Single and paired changes in a minibinder against calpastatin

The target was a bacterial calpastatin.

Target sequence: MSTPDEFAHFISAQNPIYGRVLEELRQGDKRSHWMWFIFPQLKGLGRSETARRYALDSLEQAERYLQHPELGPRLRECTETVMQAPEHKSAEQIFGDPDYLKFRSSMTLFDQCEPNGTFRQALDRFYDSQPDLRTLELIGRV

Starting binder sequence: SPMTPEDQAKYDRIKELYAEIKRRREAGASVAEVQPLLAEVDRLFDALPPEHDELVDDMWMRIQHVLQ

The two are predicted to dock like this:
């Protein structure tokens, strides 16, 4: 039998709503609550129980998240989908305040795992190539 | 659930502190110069019950942004 799946709670949270997430991202108009578990962030950025439940503990855990056979492809798909949203929309127009800051934190983390790819492209498109410095501090890269 | 008047007062005070931190940062104040305001924010966050965690997270994210 499989070992404990450290990401089972992400699968459980995502599966019922994944189609809705893609629709909202494609339209560039986030309308429902899914930020914490669709675009995971490093622990230490949120204070709530929900933030802690879906926080990734380390850069190493984020790397394992990307290698997960379902979650890695989903994260890439969501990131690519939002980059195809209408070109005039900013991250703040797409995600709202403050969720657009959570997206930057997530893209910063995963750019450290898989550099110079889709996550960097999201930082370039939406944040003038400016990463989340707090995430970089927490993982020891600044 | 709706906030009690006591919790609403705490949250309203956090909003005032955020606006002041933002104003000072936009005017060039360093993070060190806003530290007393941040300390009060932290105390007020700790005083709010967990049912308001989403509001706390959202406000904390905004504050972290203006500190960068």
């Amino acid at each position: 039998m499989s070992t404990p799946d450290e990401f089972a709670h992400f699968i459980s949270a995502q599966n019922p709503i994944y189609g809705r997430v893609l629709e909202e991202l494609r339209q560039g108009d986030k309308r429902s609550h899914w930020m914490w578990f669709i675009f995971p962030q490093l622990k230490g950025l949120g204070r709530s129980e929900t933030a802690r439940r879906y926080a990734l503990d380390s850069l190493e855990q984020a790397e394992r998240y990307l290698q997960h056979p379902e979650l890695g492809p989903r994260l890439r798909e969501c990131t690519e989908t939002v980059m195809q949203a209408p070109e005039h929309k900013s991250a703040e127009q797409i995600f709202g305040d403050p969720d657009y800051l959570k997206f930057r934190s997530s893209m910063t983390l995963f750019d450290q795992c898989e550099p110079n790819g889709t996550f960097r492209q999201a930082l370039d498109r939406f944040y003038d190539s400016q990463p989340d410095l707090r995430t970089l501090e927490l993982i020891g890269r600044v | 659930s709706p906030m009690t008047p006591e919790d609403q007062a705490k949250y309203d005070r956090i909003k005032e502190l955020y606006a002041e931190i933002k104003r000072r940062r936009e005017a060039g104040a360093s993070v060190a110069e806003v530290q007393p305001l941040l300390a009060e924010v932290d105390r007020l966050f700790d005083a709010l019950p967990p049912e308001h965690d989403e509001l706390v997270d959202d406000m904390w994210m905004r504050i972290q942004h203006v500190l960068q």

All structures were computer models, and every effect on binding was predicted from them rather than measured.

The first variant changed binder aspartate 58 to glutamate. Asp58, in the third helix, lay against target Pro98 and formed a salt bridge with Lys102, close to the like charge of Asp99. The change was computed to be unfavorable, and the complex could not be modelled reliably. Since the charge was preserved, the extra methylene may have displaced the carboxylate from its position between these target residues.

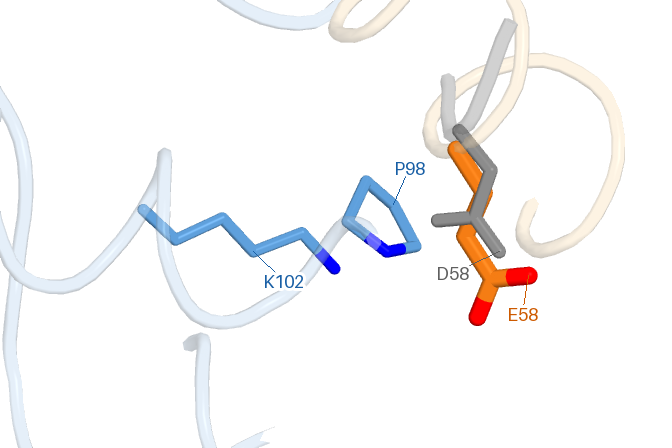
Aspartate 58 to glutamate near target Pro98 and Lys102, with the old side chain gray, the new one orange and target residues blue. Each close-up shows one of several predicted models, with close polar atoms joined by dashes; the discussion ignores those that don't recur across predictions.

Further along that helix, binder histidine 65 was changed to isoleucine. His65 rested on target Leu101 and hydrogen bonded to Arg104. The predicted effect was negative, and the binder's placement became uncertain. Isoleucine offers a greasy surface but no hydrogen bond acceptor, which may have left Arg104 without a partner.

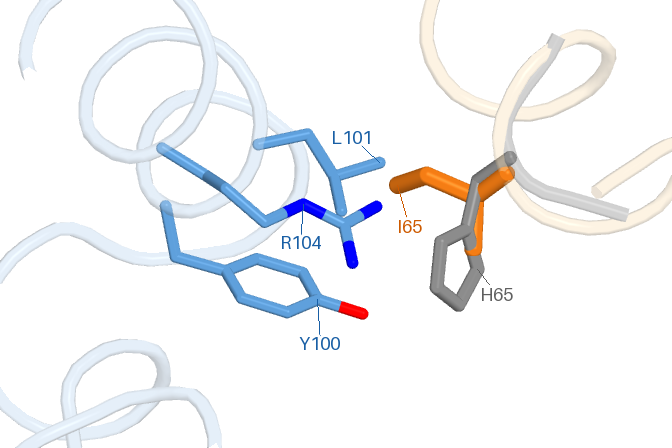
Histidine 65 to isoleucine, laid onto the parent's pose, with target Tyr100, Leu101 and Arg104.

Binder histidine 65 was next changed to asparagine, together with valine 66 to alanine. Unlike the histidine, Val66 had no stable contact with the target. This pair was computed to be favorable and became the parent. Asn65 kept both the packing on target Leu101 and the bond to Arg104, suggesting that a compact polar group suited the site. Elsewhere, binder Asp42 and Phe45 lost contact with target Arg47, and binder Asp57 with target Trp36. The contacts did not explain the gain, nor could either change be credited alone.

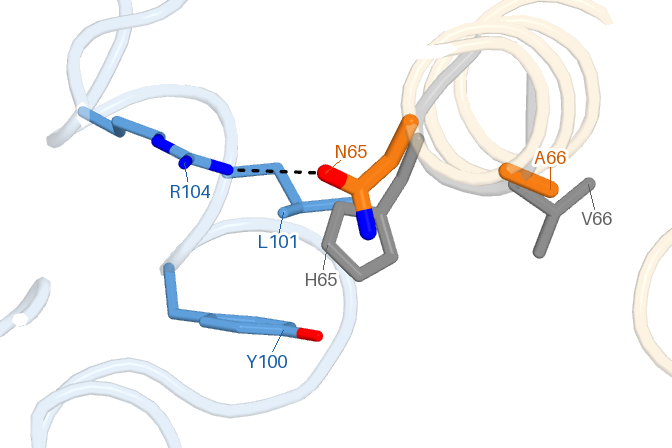
Histidine 65 to asparagine and valine 66 to alanine, with target Tyr100, Leu101 and Arg104.

At the binder's C terminus, glutamine 68 was changed to tyrosine. Gln68 lay against target Asp132 and Leu133, hydrogen bonding to the former and to the backbone of the latter. Here the predicted effect was negative. Tyr68 still touched Leu133 but bonded instead to target Arg134 and Glu137, while contacts around target Arg47 were rearranged. The long, rigid ring was probably a poorer match for the Asp132 loop than the flexible amide.

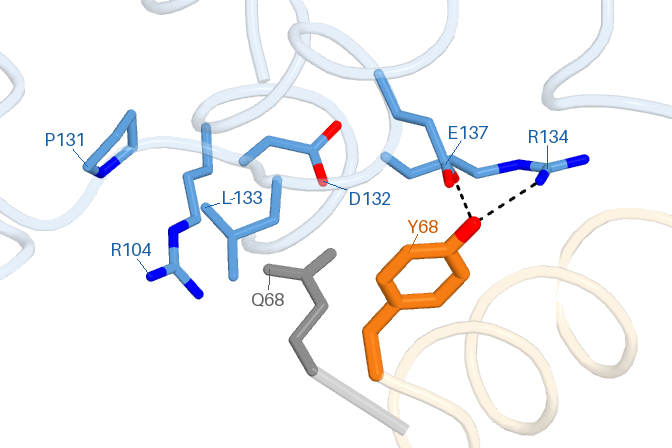
Glutamine 68 to tyrosine, with target Asp132, Leu133, Arg134 and Glu137.

Another variant combined binder glutamate 54 to arginine with aspartate 58 to asparagine. In the parent, Glu54 hydrogen bonded to target Thr50, and Asp58 paired with target Lys102. The combination was computed to be unfavorable. Arg54 lay against target His33 instead, and Asn58 stayed on Pro98 but made only a neutral hydrogen bond to Lys102. Losing either the Thr50 bond or the charge pair could have been responsible.

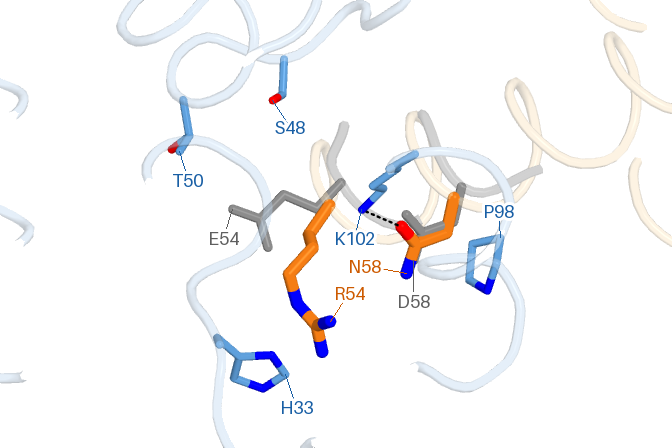
Glutamate 54 to arginine and aspartate 58 to asparagine, with target His33, Thr50, Pro98 and Lys102.

In the binder's first helix, lysine 10, which made no lasting contact with the target, was changed to arginine. The predicted effect was positive, and Arg10 was carried forward. It too stayed clear of the target, although a hydrogen bond appeared between the backbone of binder Phe45 and target Arg47. Any benefit was presumably indirect, and its cause was unclear.

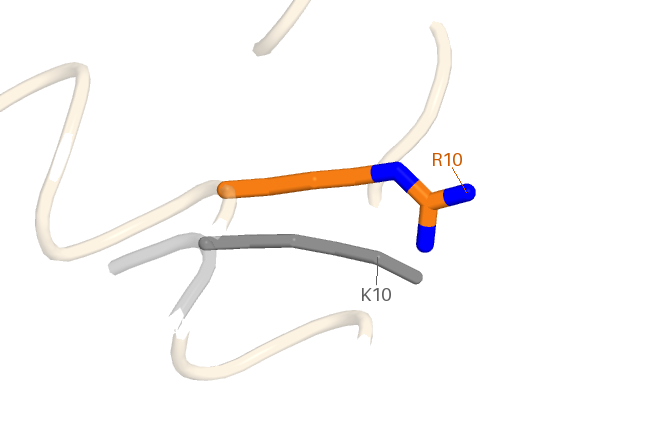
Lysine 10 to arginine, with no target residue near enough to be drawn.

Binder aspartate 57 was then changed to arginine. Asp57, in the third helix, nestled against the target loop of Gly46, Arg47 and Ser48, hydrogen bonding to the backbone of the last two and to the serine side chain. The change was computed to be strongly unfavorable, and no dependable binding geometry emerged. A carboxylate can gather several hydrogen bond donors from a loop. Arginine, itself a donor, probably could not, and it also introduced bulk and positive charge beside Arg47.

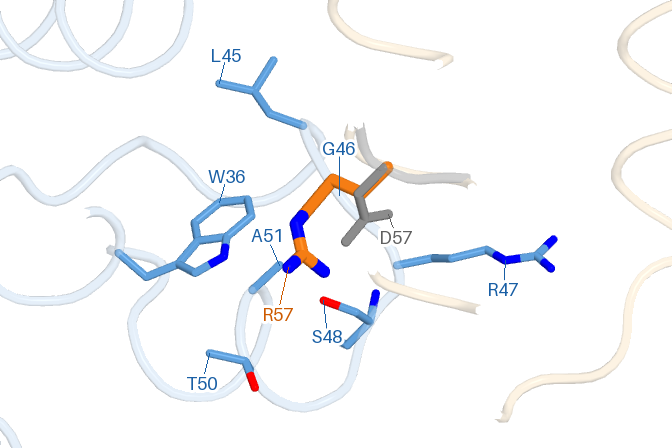
Aspartate 57 to arginine, laid onto the parent's pose, with target Gly46, Arg47 and Ser48.

Binder leucine 48 to aspartate was tested with glutamine 68 to arginine. Leu48, in the loop before the third helix, bonded through its backbone to target Arg47, while Gln68 engaged target Asp132 and Leu133. The pair had a large negative predicted effect and left the binder's position unresolved. Aspartate may have disturbed the binder's loop, or Arg68 may have been repelled by target Arg104 and Arg134; the two effects could not be separated.

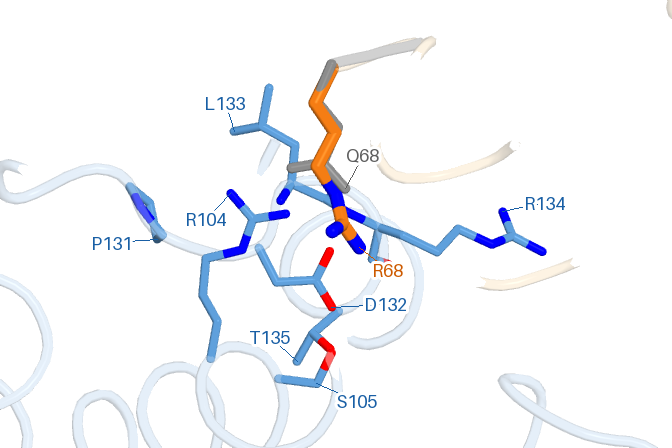
Glutamine 68 to arginine, laid onto the parent's pose, with target Arg104, Asp132, Leu133 and Arg134.

On its own, binder glutamate 54, the partner of target Thr50, was changed to histidine. This was computed to be unfavorable. His54 only grazed target Ser48, and a new salt bridge from binder Asp46 to target Arg47 did not compensate. Both replacements at position 54 had lost the Thr50 bond, suggesting that it was useful.

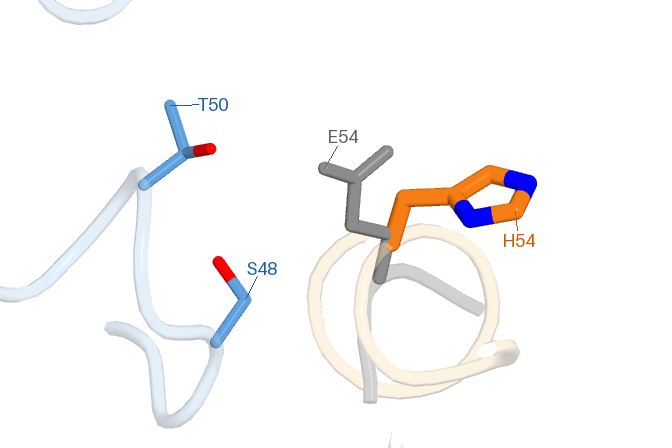
Glutamate 54 to histidine, with target Ser48 and Thr50.

Binder methionine 61, which lay against target Leu101 from the middle of the third helix, was changed to arginine. The predicted effect was negative. Arg61 packed against target Pro98, Leu101 and Lys102 and hydrogen bonded to Gln41, but binder Phe45 and Asp53 lost their hold on target Arg47. Sheltering a positive charge beside Lys102 probably cost more than the added contacts returned.

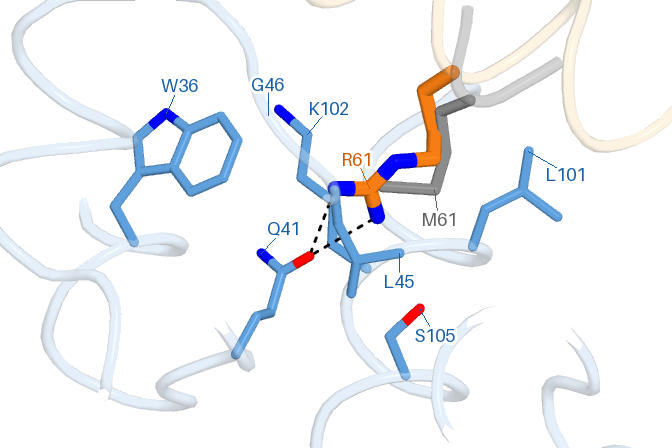
Methionine 61 to arginine, with target Gln41, Leu101 and Lys102.

Binder aspartate 58 to lysine was paired with glutamine 64 to arginine. Asp58 held the salt bridge to target Lys102, whereas Gln64 only brushed target Arg134. The variant was computed to be highly unfavorable, with no trustworthy model of the complex. Each change put a positive charge near a positive target residue, so repulsion at either site was plausible.

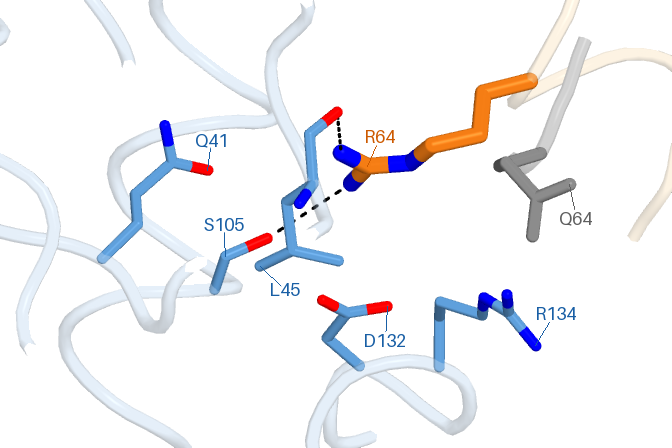
Glutamine 64 to arginine, with target Leu45, Asp132 and Arg134.

Binder arginine 62 was changed to tyrosine. From the third helix, Arg62 lay across target Asp97 and Pro98 and formed a salt bridge with the aspartate. The predicted effect was strongly negative, and the binding arrangement was left in doubt. Tyrosine could not supply the charge pair, and its stiff ring may also have fitted poorly against this loop.

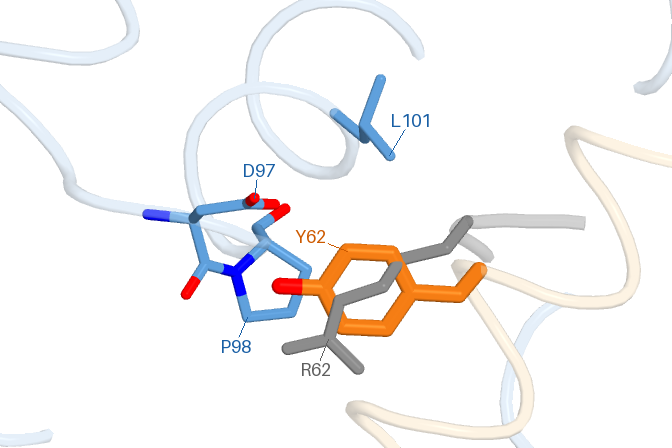
Arginine 62 to tyrosine, with target Asp97, Pro98 and Leu101.

A further variant joined binder glutamine 64 to lysine with glutamine 68 to tyrosine. Gln64 lightly touched target Arg134, and Gln68 bonded to target Asp132 and Leu133. Together the changes were computed to be very unfavorable, and the binder could not be placed with certainty. Tyr68 alone had carried a smaller penalty in an earlier parent, so a positive charge near Arg134 may have added to the cost.

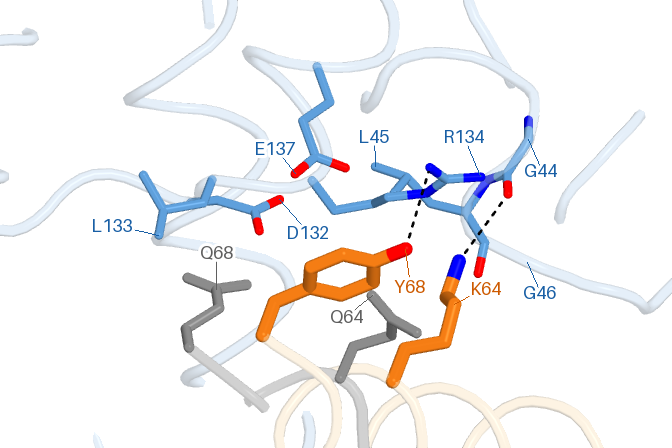
Glutamine 64 to lysine and glutamine 68 to tyrosine, with target Asp132, Leu133 and Arg134.

Two binder neighbors were changed together, valine 56 to serine and aspartate 57 to glutamate. Val56 rested against target Arg47, and Asp57 gripped the loop from Gly46 to Ser48. A large negative effect was predicted. Ser56 made no consistent contact, and Glu57 kept the backbone bonds but lost the bond to the Ser48 side chain and the packing on Arg47. Binder Asp53 also lost its salt bridge to that arginine, while binder Asp46 gained one. This loop seemed to need a precise fit, though neither change was isolated.

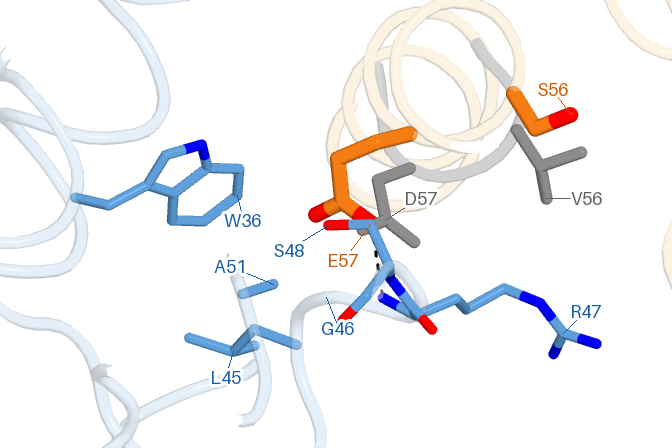
Valine 56 to serine and aspartate 57 to glutamate, with target Trp36, Gly46, Arg47 and Ser48.

Binder methionine 61, packed against target Leu101, was next changed to leucine. The predicted effect was essentially neutral, and the parent was retained. Leu61 leaned on target Lys102 instead. Taken with the arginine variant, this suggested that an uncharged, hydrophobic side chain mattered more than its exact shape.

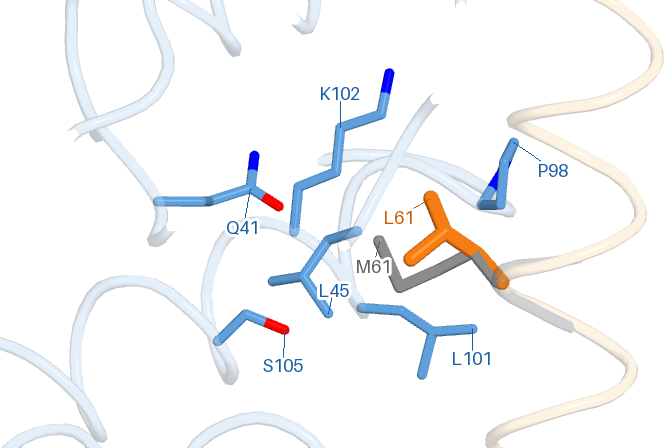
Methionine 61 to leucine, with target Leu101 and Lys102.

Binder tryptophan 60 was changed to arginine. In this parent, the third-helix tryptophan made only glancing contact with target Leu45. The change was computed to be favorable and was kept. Arg60 touched Leu45 just as lightly, while binder Gln68 traded its bond to target Asp132 for one to the backbone of Pro131. Replacing a little-used hydrophobic ring with a soluble side chain may have helped, but the contacts offered no clear explanation.

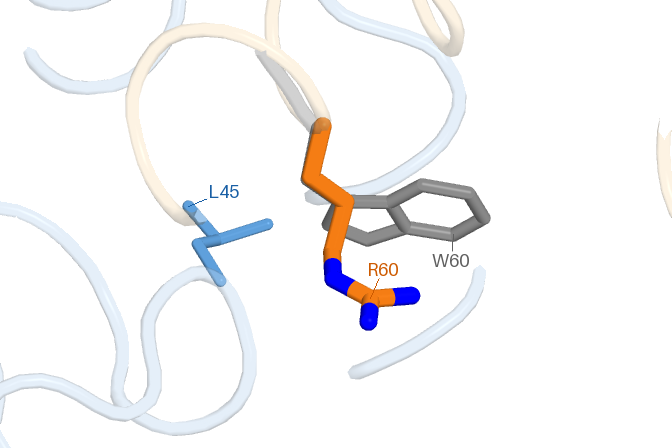
Tryptophan 60 to arginine, with target Leu45.

In the new parent, binder aspartate 57 and asparagine 65 were both changed to leucine. Asp57 bonded to target Arg47 and Ser48, and Asn65 lay on target Leu101 while bonding to Arg104. The predicted effect was sharply negative, and no convincing complex was obtained. Leucine side chains cannot hydrogen bond, so the binder probably lost a polar anchor at both sites, in unknown proportions of the total cost.

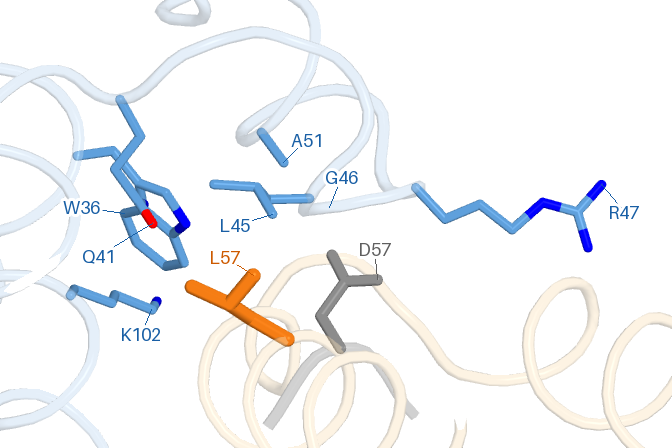
Aspartate 57 to leucine, with target Trp36, Gly46 and Arg47.

Binder arginine 62, which covered target Pro98 and paired with Asp97, was changed to valine. This was computed to be unfavorable. Val62 scarcely reached target Asp97, Pro98 and Leu101, and the salt bridge was gone. As with tyrosine, the result suggested that both the reach and the charge of arginine suited this site.

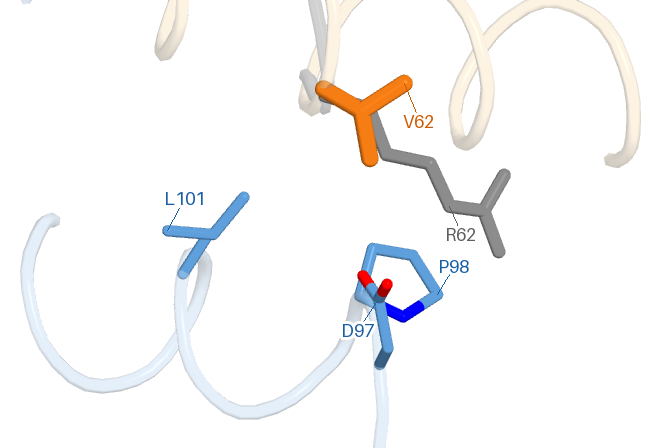
Arginine 62 to valine, with target Asp97, Pro98 and Leu101.

Binder valine 56, which lay against target Arg47, was changed to glutamate. The predicted effect was negative. Glu56 formed a salt bridge with Arg47, but the arginine lost its bonds to the backbone of binder Phe45 and Leu48 and its packing with binder Asp53. The new charge apparently drew Arg47 out of an arrangement that had already satisfied it.

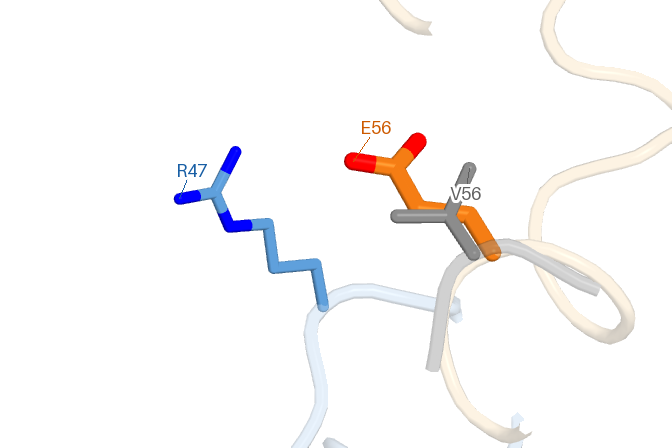
Valine 56 to glutamate, with target Arg47.

The best design carried four changes: lysine 10 to arginine, tryptophan 60 to arginine, histidine 65 to asparagine and valine 66 to alanine. Its predicted binding was far better than that of the starting design, and its interface was modelled with confidence.

Best binder sequence: SPMTPEDQARYDRIKELYAEIKRRREAGASVAEVQPLLAEVDRLFDALPPEHDELVDDMRMRIQNALQ

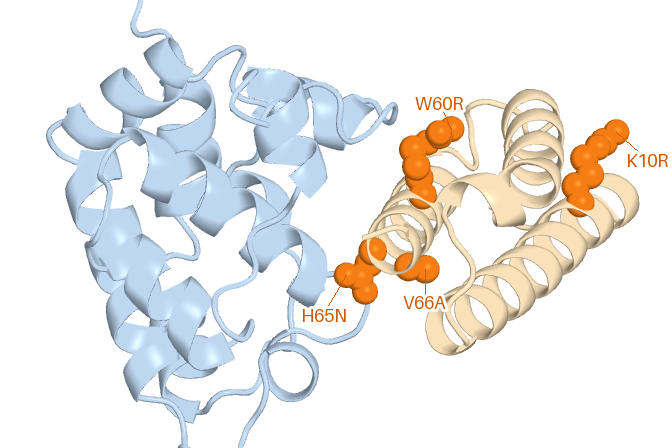
The final complex, with the target pale blue, the binder pale orange and side chains that differ from the start shown as orange spheres.

Against this target, the predictions favored an interface carried mainly by the binder's third helix. At one end, the short carboxylate of binder Asp57 engaged the target loop from Gly46 to Ser48, and binder Glu54 bonded to target Thr50. Target Arg47 was best held by binder Asp53, the hydrophobic Val56 and the backbone of Phe45 and Leu48. In the middle, the models preferred complementary charges, binder Asp58 for target Lys102 and binder Arg62 for target Asp97, with methionine or leucine at binder position 61. At the other end they favored neutral amides, binder Asn65 for target Arg104 and binder Gln68 for the target stretch from Pro131 to Leu133. Arginine was preferred at binder positions 10 and 60, though neither made substantial contact.

The predictions argued against positive charge at binder positions 57 and 61 and, on evidence from paired changes only, at 58, 64 and 68. They also disfavored lengthening Asp58, adding an acid at position 56, and replacing the polar contacts at 62, 65 or 68 with aliphatic or aromatic side chains. New contacts were no guarantee of better predicted binding, particularly when they displaced existing hydrogen bonds.